Tuning a nanobody against a PqqD family protein

The surface this nanobody covers, on a PqqD family protein from Sphingomonadaceae, spans helices, neighbouring strands and connecting loops. It mixes oily and aromatic side chains with polar ones, many of them acidic.

Target: MSELKLDSIVRRNPEMVSADMDGEMVMMSIEDSAYYGLNAVGSNLWEAMEEPVSVTALCDHVTRNFDIDLATCQSDVMELLTDLRERNLVQLAG

Starting nanobody: EVQLVESGGGLVQAGGSLRLSCAASGFSVSLANTYWYRQAPGKEREWVAAILIFGRTYYADSVKGRFTISRDNSKNTVYLQMNSLKPEDTAVYYCNVDPLIAPPGEFDYWGQGTQVTVSS

Computed backbone of the complex, before any changes:
Amino acid sequence: MSELKLDSIVRRNPEMVSADMDGEMVMMSIEDSAYYGLNAVGSNLWEAMEEPVSVTALCDHVTRNFDIDLATCQSDVMELLTDLRERNLVQLAG
Amino acid sequence: EVQLVESGGGLVQAGGSLRLSCAASGFSVSLANTYWYRQAPGKEREWVAAILIFGRTYYADSVKGRFTISRDNSKNTVYLQMNSLKPEDTAVYYCNVDPLIAPPGEFDYWGQGTQVTVSS
Repeated sequence: MSELKLDSIVRRNPEMVSADMDGEMVMMSIEDSAYYGLNAVGSNLWEAMEEPVSVTALCDHVTRNFDIDLATCQSDVMELLTDLRERNLVQLAG
Repeated sequence: EVQLVESGGGLVQAGGSLRLSCAASGFSVSLANTYWYRQAPGKEREWVAAILIFGRTYYADSVKGRFTISRDNSKNTVYLQMNSLKPEDTAVYYCNVDPLIAPPGEFDYWGQGTQVTVSS
């Protein structure tokens, strides 16, 4: 798996079918025959990645919405994005 | 599958300290909101503390300054350090998690609880 960097561009996988169900985002991967749910934090980030966005810009979004320092944000966002990429929910764009 | 195991409860004199642990499996504690609740006999379960995704912490007024929530990602464990314990802290303490990503409808997980008894 390609290494993520702060200047990497990411986007949610456009082939995932998703719906909001009482504040929980539910997604289905036809390719993996799997269903995933995102809690409120995950749903916020899912929408932030509707269009391609740099990791740096995503971290800025997180610091504005969750009152977290930048260094902690970068570490946690990288871990989160790595997990989402392993599940094919997020892709490198371009 | 998500599992939570609390430990560290016991009997302690007023003014003493205990550290509770919530050991998790099936998800990463860094990718979950984790909460401590407590319930004394005959009372409703009440929220005590939280550590959220991205690390922000919150405390109920009754424990602020005495309790500290933290996590150790390498052990996949969340802790509640309880200092200056009072008899009114006597309760069963539960950890509760809200993981970032899970199968749909599987976001509200509870441990079995651990008893804390503070004698005067």

All structures and changes in binding here are computed; none is measured. Numbering runs sequentially along each chain, without an antibody scheme, and the CDRs are the nanobody's binding loops. Each round makes swaps in the baseline, the best design so far. Residues belong to the nanobody unless assigned to the target.

1. Q: Would one expect I53N, in CDR2, to bind less well than the baseline? A: Yes, weaker binding is predicted. An oily side chain becomes a polar amide, but neither version settles reliably on the target, so contacts offer no explanation.

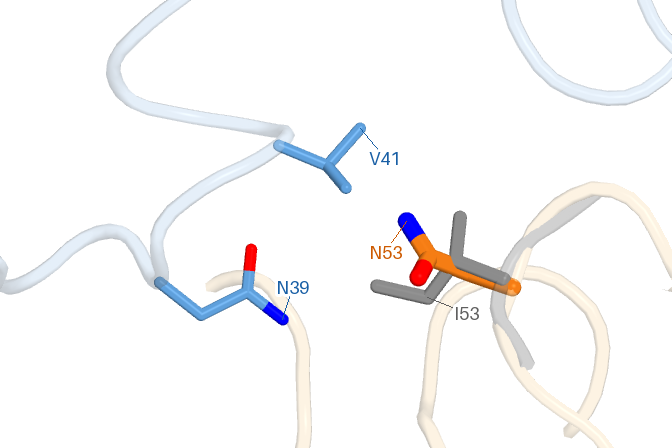
I53N near target N39 and V41, with the old side chain gray, the new one orange and target residues blue. Here and below, any dashes link polar atoms that lie close in one sampled model; a bond that most other predictions lack is treated as absent in the text.

2. Q: Is L31I, in CDR1, likely to gain or lose predicted affinity? A: Likely to lose it. The side chain keeps its size but branches nearer the backbone. Placement is again uncertain before and after, leaving the cause open.

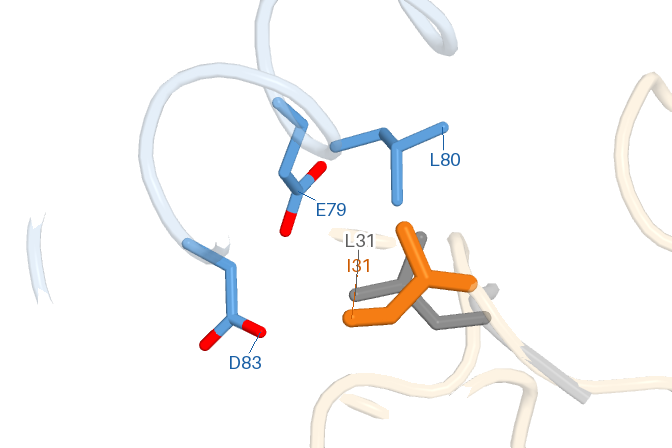
L31I near target E79, L80 and D83.

3. Q: True or false: F54E in CDR2 with F107N in CDR3 changes predicted binding very little? A: False; predicted binding deteriorates. Both aromatic rings give way to polar groups, but without a trustworthy model of either complex, neither swap can be blamed.

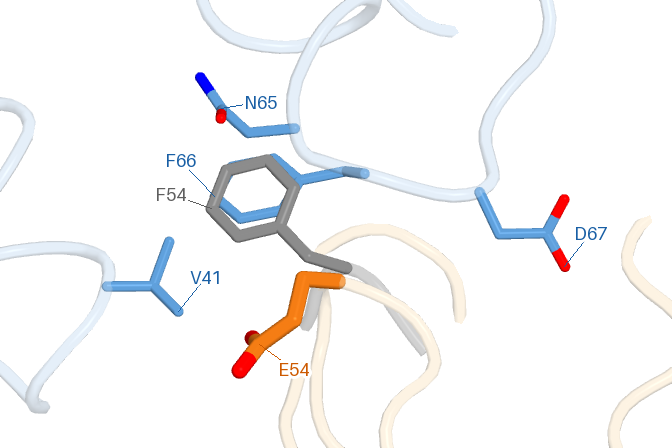
F54E near target V41, N65, F66 and D67, with the old binder laid onto the new pose.

4. Q: Is weaker binding expected from I101V, in CDR3? A: No, better binding is predicted, and this becomes the baseline. The nanobody now has a credible position, with V101 against target Y36, L38 and R87. The smaller side chain may fit there more easily, though the old contacts are unknown.

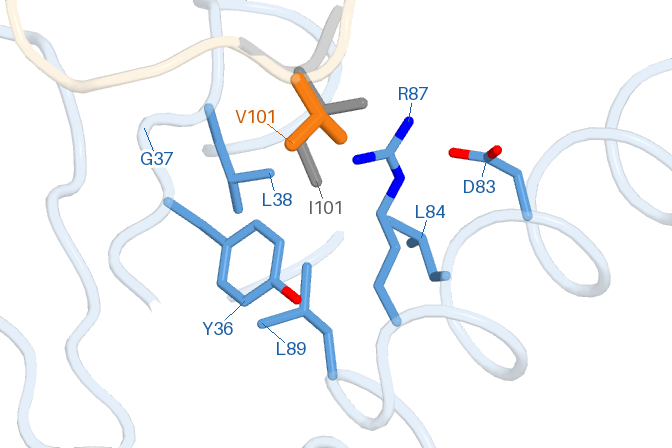
I101V near target Y36, L38 and R87.

5. Q: Should P99V, in CDR3, raise or lower computed affinity? A: A large loss is predicted. The backbone of P99 hydrogen-bonds to target N39; with valine, the whole placement becomes uncertain. Proline's rigid ring plausibly holds the loop in shape.

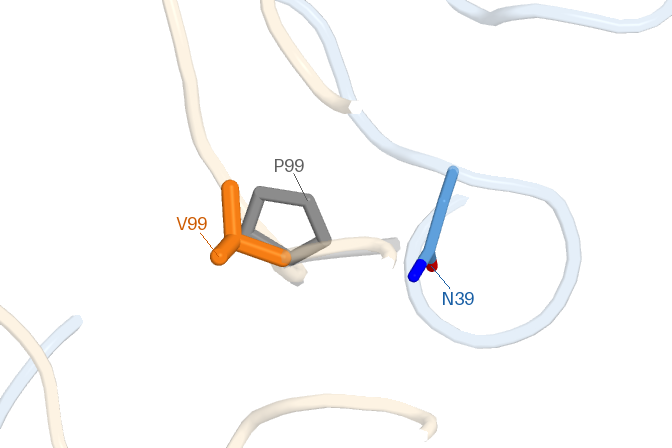
P99V near target N39.

6. Q: True or false: V101I with F107N leaves modelled binding much as it is? A: False; modelled binding weakens. I101 meets the same target residues as valine. F107 lies against target E24, G37, L38 and N39, whereas asparagine only grazes E24. Elsewhere, L100 reaches target G42 and L31 leaves target E79. Losing the ring may matter, but so may undoing round 4.

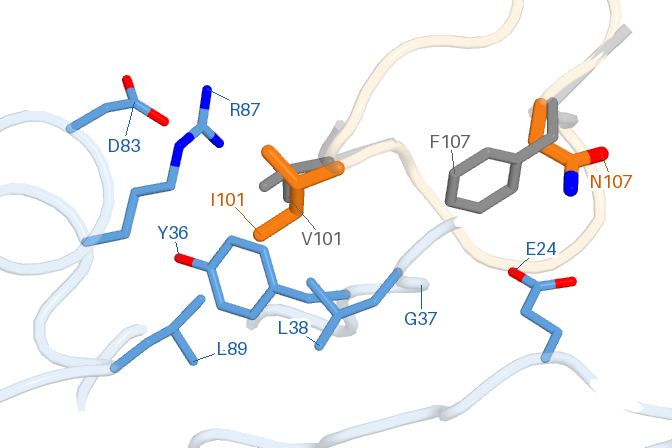
V101I and F107N near target E24, Y36, L38 and R87.

7. Q: Would one expect S28R in CDR1 with F107H to bind less well? A: No, far better binding is expected, and both enter the baseline. S28 has no lasting contact, while arginine forms a salt bridge with target E79. H107 keeps a ring against target E24, L38 and N39, adding hydrogen bonds to E24 and the G37 backbone. Either swap could contribute.

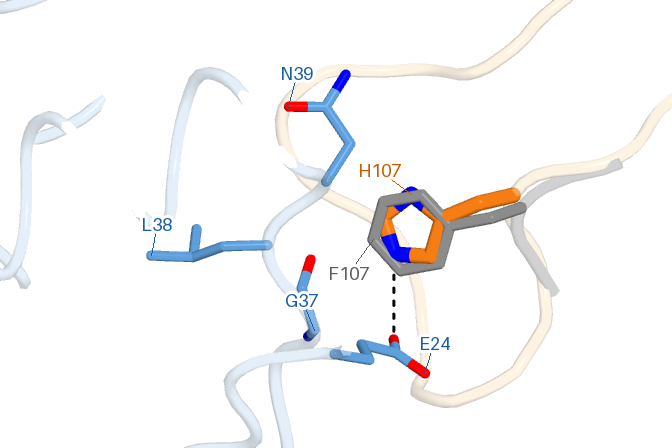
F107H near target E24, G37, L38 and N39.

8. Q: Is S30R in CDR1 with L100N in CDR3 likely to gain or lose predicted affinity? A: Likely to lose a great deal. Position 30 trades its hydrogen bond to target E79 for salt bridges with D76 and E79 and a hydrogen bond to S75. N100 keeps the backbone bond to target N39 and adds one to G42, but gives up leucine's contact with V41 and L80. The new polar contacts may not repay that lost oily surface.

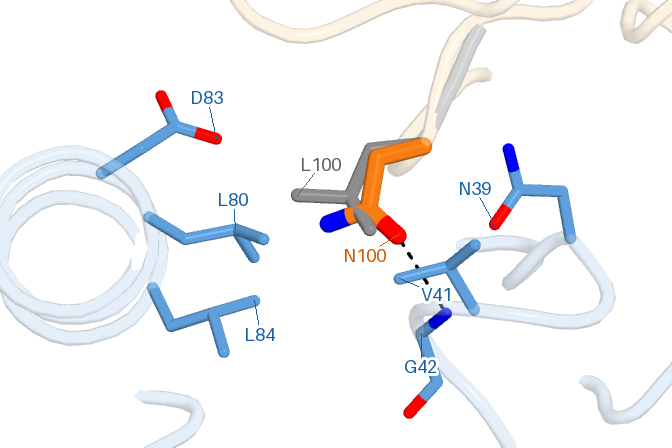
L100N near target N39, V41, G42 and L80.

9. Q: True or false: D98L with P99Y, both in CDR3, makes little difference? A: False; predicted binding deteriorates sharply. Both original residues hydrogen-bond through their backbones to target N39, and the variant has no dependable placement. This fits the role inferred for proline in round 5, although D98L may also hurt.

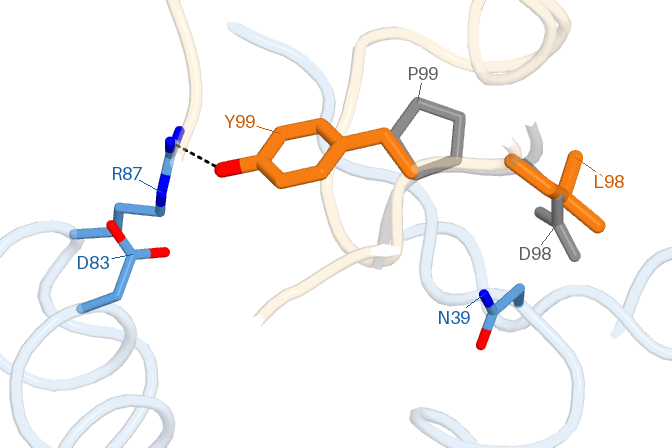
D98L and P99Y near target N39, D83 and R87.

10. Q: Is weaker binding expected from L31E? A: Yes, much weaker binding is predicted. Leucine rests against target E79, L80 and D83. Glutamate still touches L80 and D83 but brings negative charge close to D83, so repulsion is a likely cause. L100 also shifts from target V41 to G42.

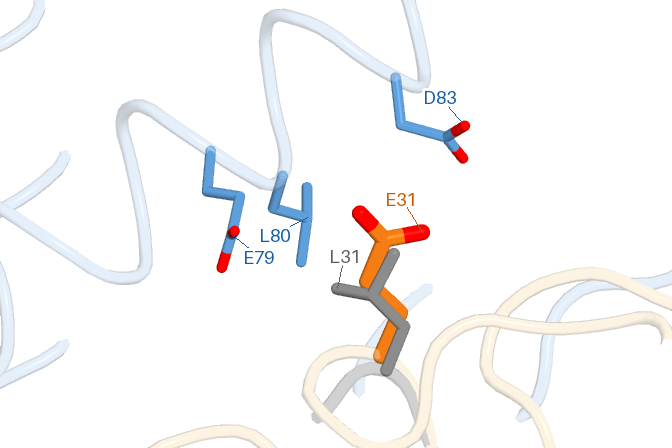
L31E near target E79, L80 and D83.

11. Q: Should I53T with P103Q in CDR3 raise or lower computed affinity? A: A steep fall is predicted. Position 53 touches target V41 either way, position 103 still only brushes target E24, Y35 and G37, and L100 gains contact with target N39 and G42. These contacts do not explain the loss; reduced oiliness or a looser loop might.

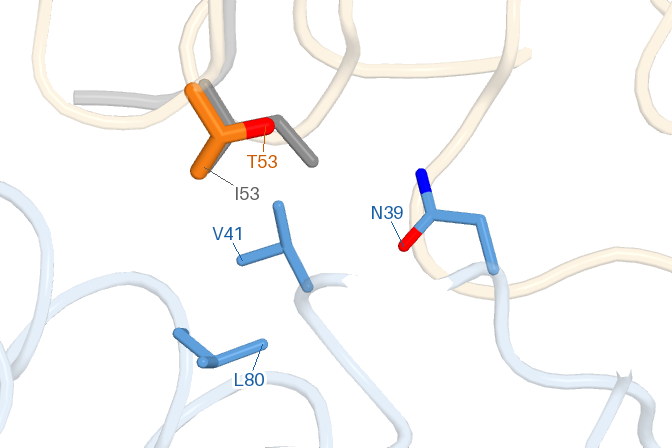
I53T near target N39, V41 and L80.

12. Q: True or false: S30G with F54Y hardly alters predicted binding? A: False; computed binding worsens. Glycine drops the hydrogen bond to target E79. F54 nestles among target V41, L45, V62, F66, I68, D76, V77 and L80; tyrosine loses L45 and V77, while I53 picks up L80. A hydroxyl may suit this oily pocket poorly, but the swaps are not tested apart.

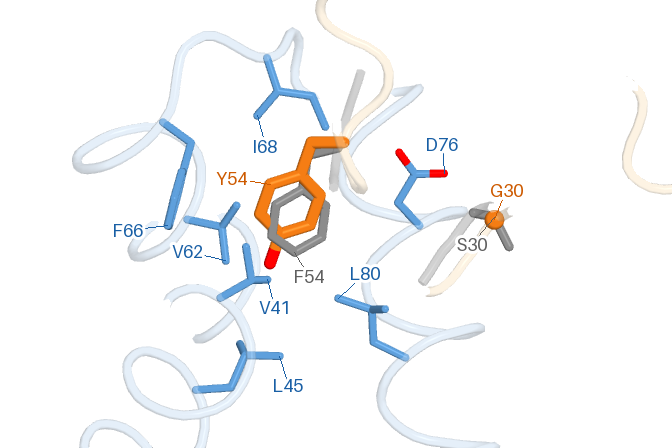
S30G and F54Y, with target V41, L45, F66 and L80.

13. Q: Would one expect L100F with P104M in CDR3 to bind less well? A: Yes, far weaker binding is predicted. F100 extends leucine's contacts to target G42, L45 and L84. M104 gains a backbone bond with target Y35 but loses proline's contact with Y36. G105 also loses its bond to target E24, and H107 leaves target N39. Extra bulk or lost rigidity may displace the loop.

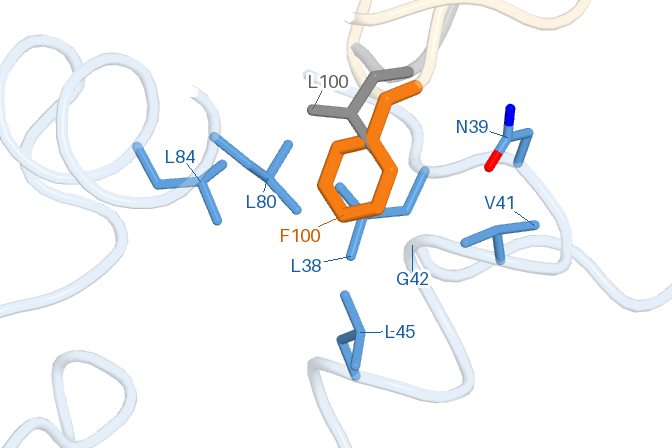
L100F near target V41, L45, L80 and L84.

14. Q: Is L52P, in CDR2, likely to gain or lose predicted affinity? A: Likely to gain, and it joins the baseline. Neither side chain keeps contact with the target, but R56 acquires a backbone-to-backbone hydrogen bond with target D67. Proline may help indirectly by shaping CDR2.

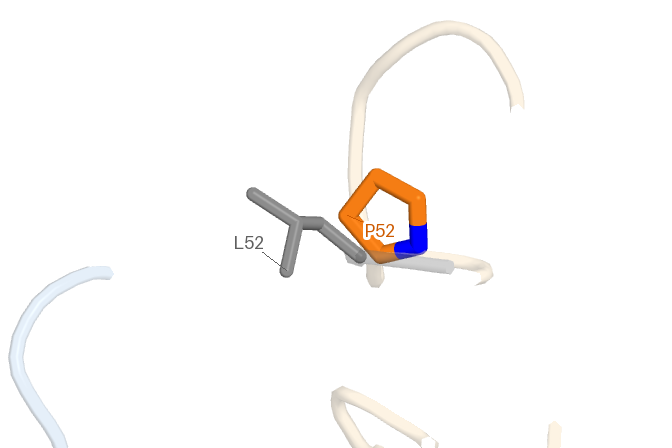
L52P, with no target residue close enough to draw.

15. Q: True or false: Y58G in CDR2 with V101L changes modelled binding very little? A: False; predicted binding declines. Glycine removes tyrosine's hydrogen bond to target D67. L101 keeps valine's contacts and adds target L89, while L100 reaches target G42. The lost bond, the larger residue at 101, or both could be responsible.

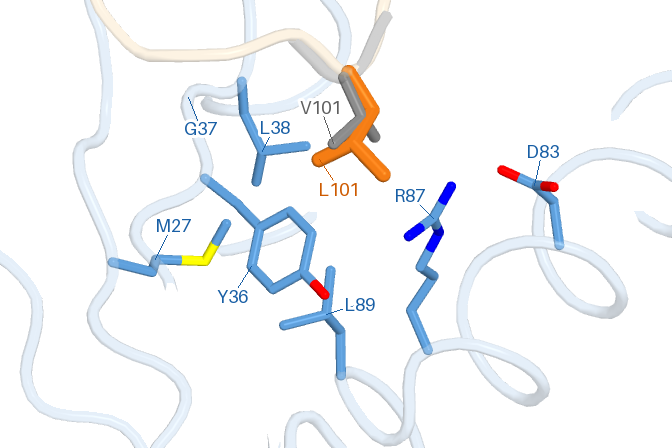
V101L near target Y36, L38, R87 and L89.

16. Q: Is weaker binding expected from R28Q? A: No, comparable binding is predicted, and the baseline keeps arginine. By now R28 only skims target E79 and E86, and glutamine skims E79. The charge seems dispensable here, which hints that H107 matters more in round 7.

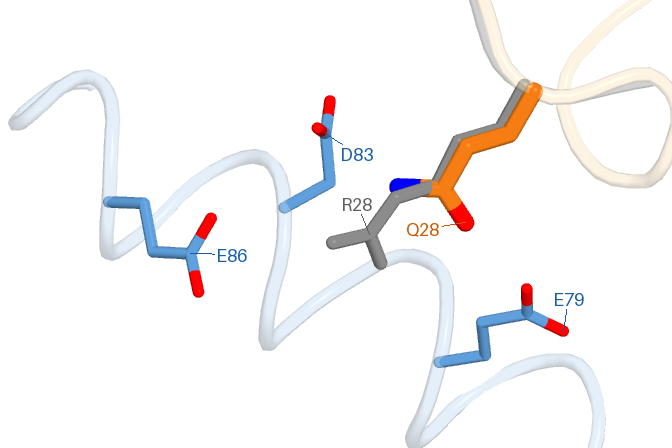
R28Q near target E79, D83 and E86.

17. Q: Should R56E, in CDR2, raise or lower computed affinity? A: Likely neither; predicted affinity holds, and the baseline stays. A salt bridge with target D67 becomes a pairing of like charges, yet the backbone bond and close contact persist. These may count for more than the charge does.

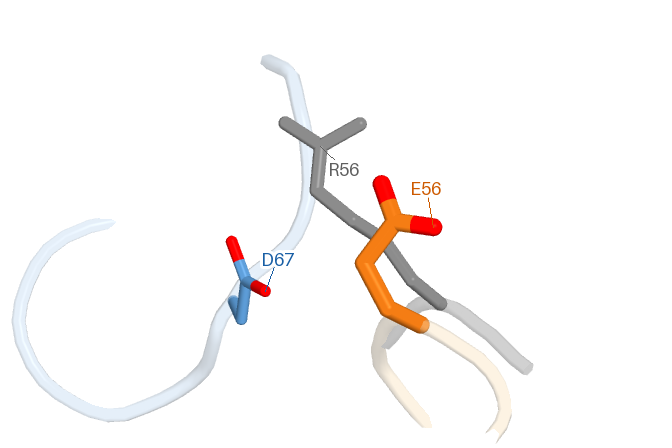
R56E near target D67.

18. Q: True or false: S30D with P104E has little effect on predicted binding? A: False; modelled binding falls sharply. D30 replaces the hydrogen bond to target E79 with a nearby like charge. E104 bonds to the backbone of target Y35 but loses proline's contacts with V26 and Y36, and G105 lets go of target E24. Repulsion and loop rearrangement are both plausible causes.

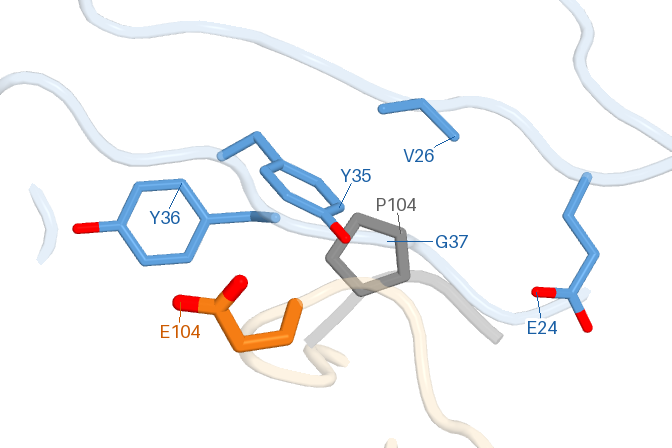
P104E near target E24, V26, Y35 and Y36.

The best design comes from round 14 and carries S28R, L52P, I101V and F107H. It is predicted to bind far better than the start, with a confidently modelled interface.

Final nanobody: EVQLVESGGGLVQAGGSLRLSCAASGFRVSLANTYWYRQAPGKEREWVAAIPIFGRTYYADSVKGRFTISRDNSKNTVYLQMNSLKPEDTAVYYCNVDPLVAPPGEHDYWGQGTQVTVSS

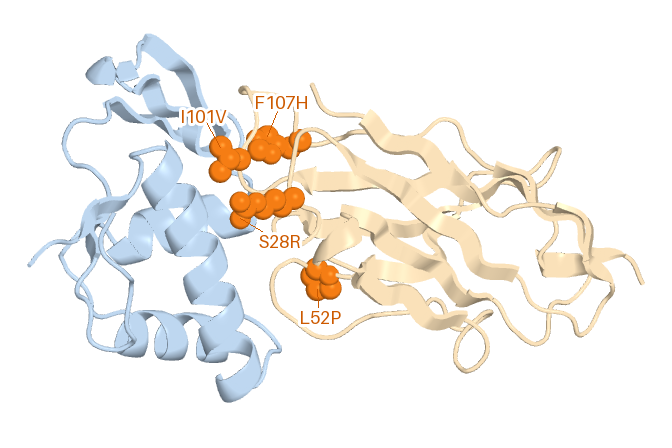
The final complex, with the target pale blue, the binder pale orange and side chains that differ from the start as orange spheres.

What does this target want? The predictions favor a CDR3 whose backbone hydrogen-bonds to target N39 through D98, P99 and L100, to target G37 through A102, and to target E24 through G105. They favor proline at 99 and compact valine at 101, against target Y36, L38 and R87. Evidence from paired swaps also points to leucine at 100, proline at 104 and a hydrogen-bonding histidine ring at 107.

In CDR2, they favor proline at 52 and, less certainly, oily I53 on target V41, F54 in the hydrophobic pocket and Y58 bonding to target D67. In CDR1, they favor leucine at 31 against target L80 and probably serine at 30 beside target E79. Positive charge at 28 or 56 appears optional.

The predictions argue against placing acids at 31, and probably 30, beside the target's acidic helix, against replacing the CDR3 prolines, and against trading well-fitted oily side chains for polar or bulkier ones simply to add contacts.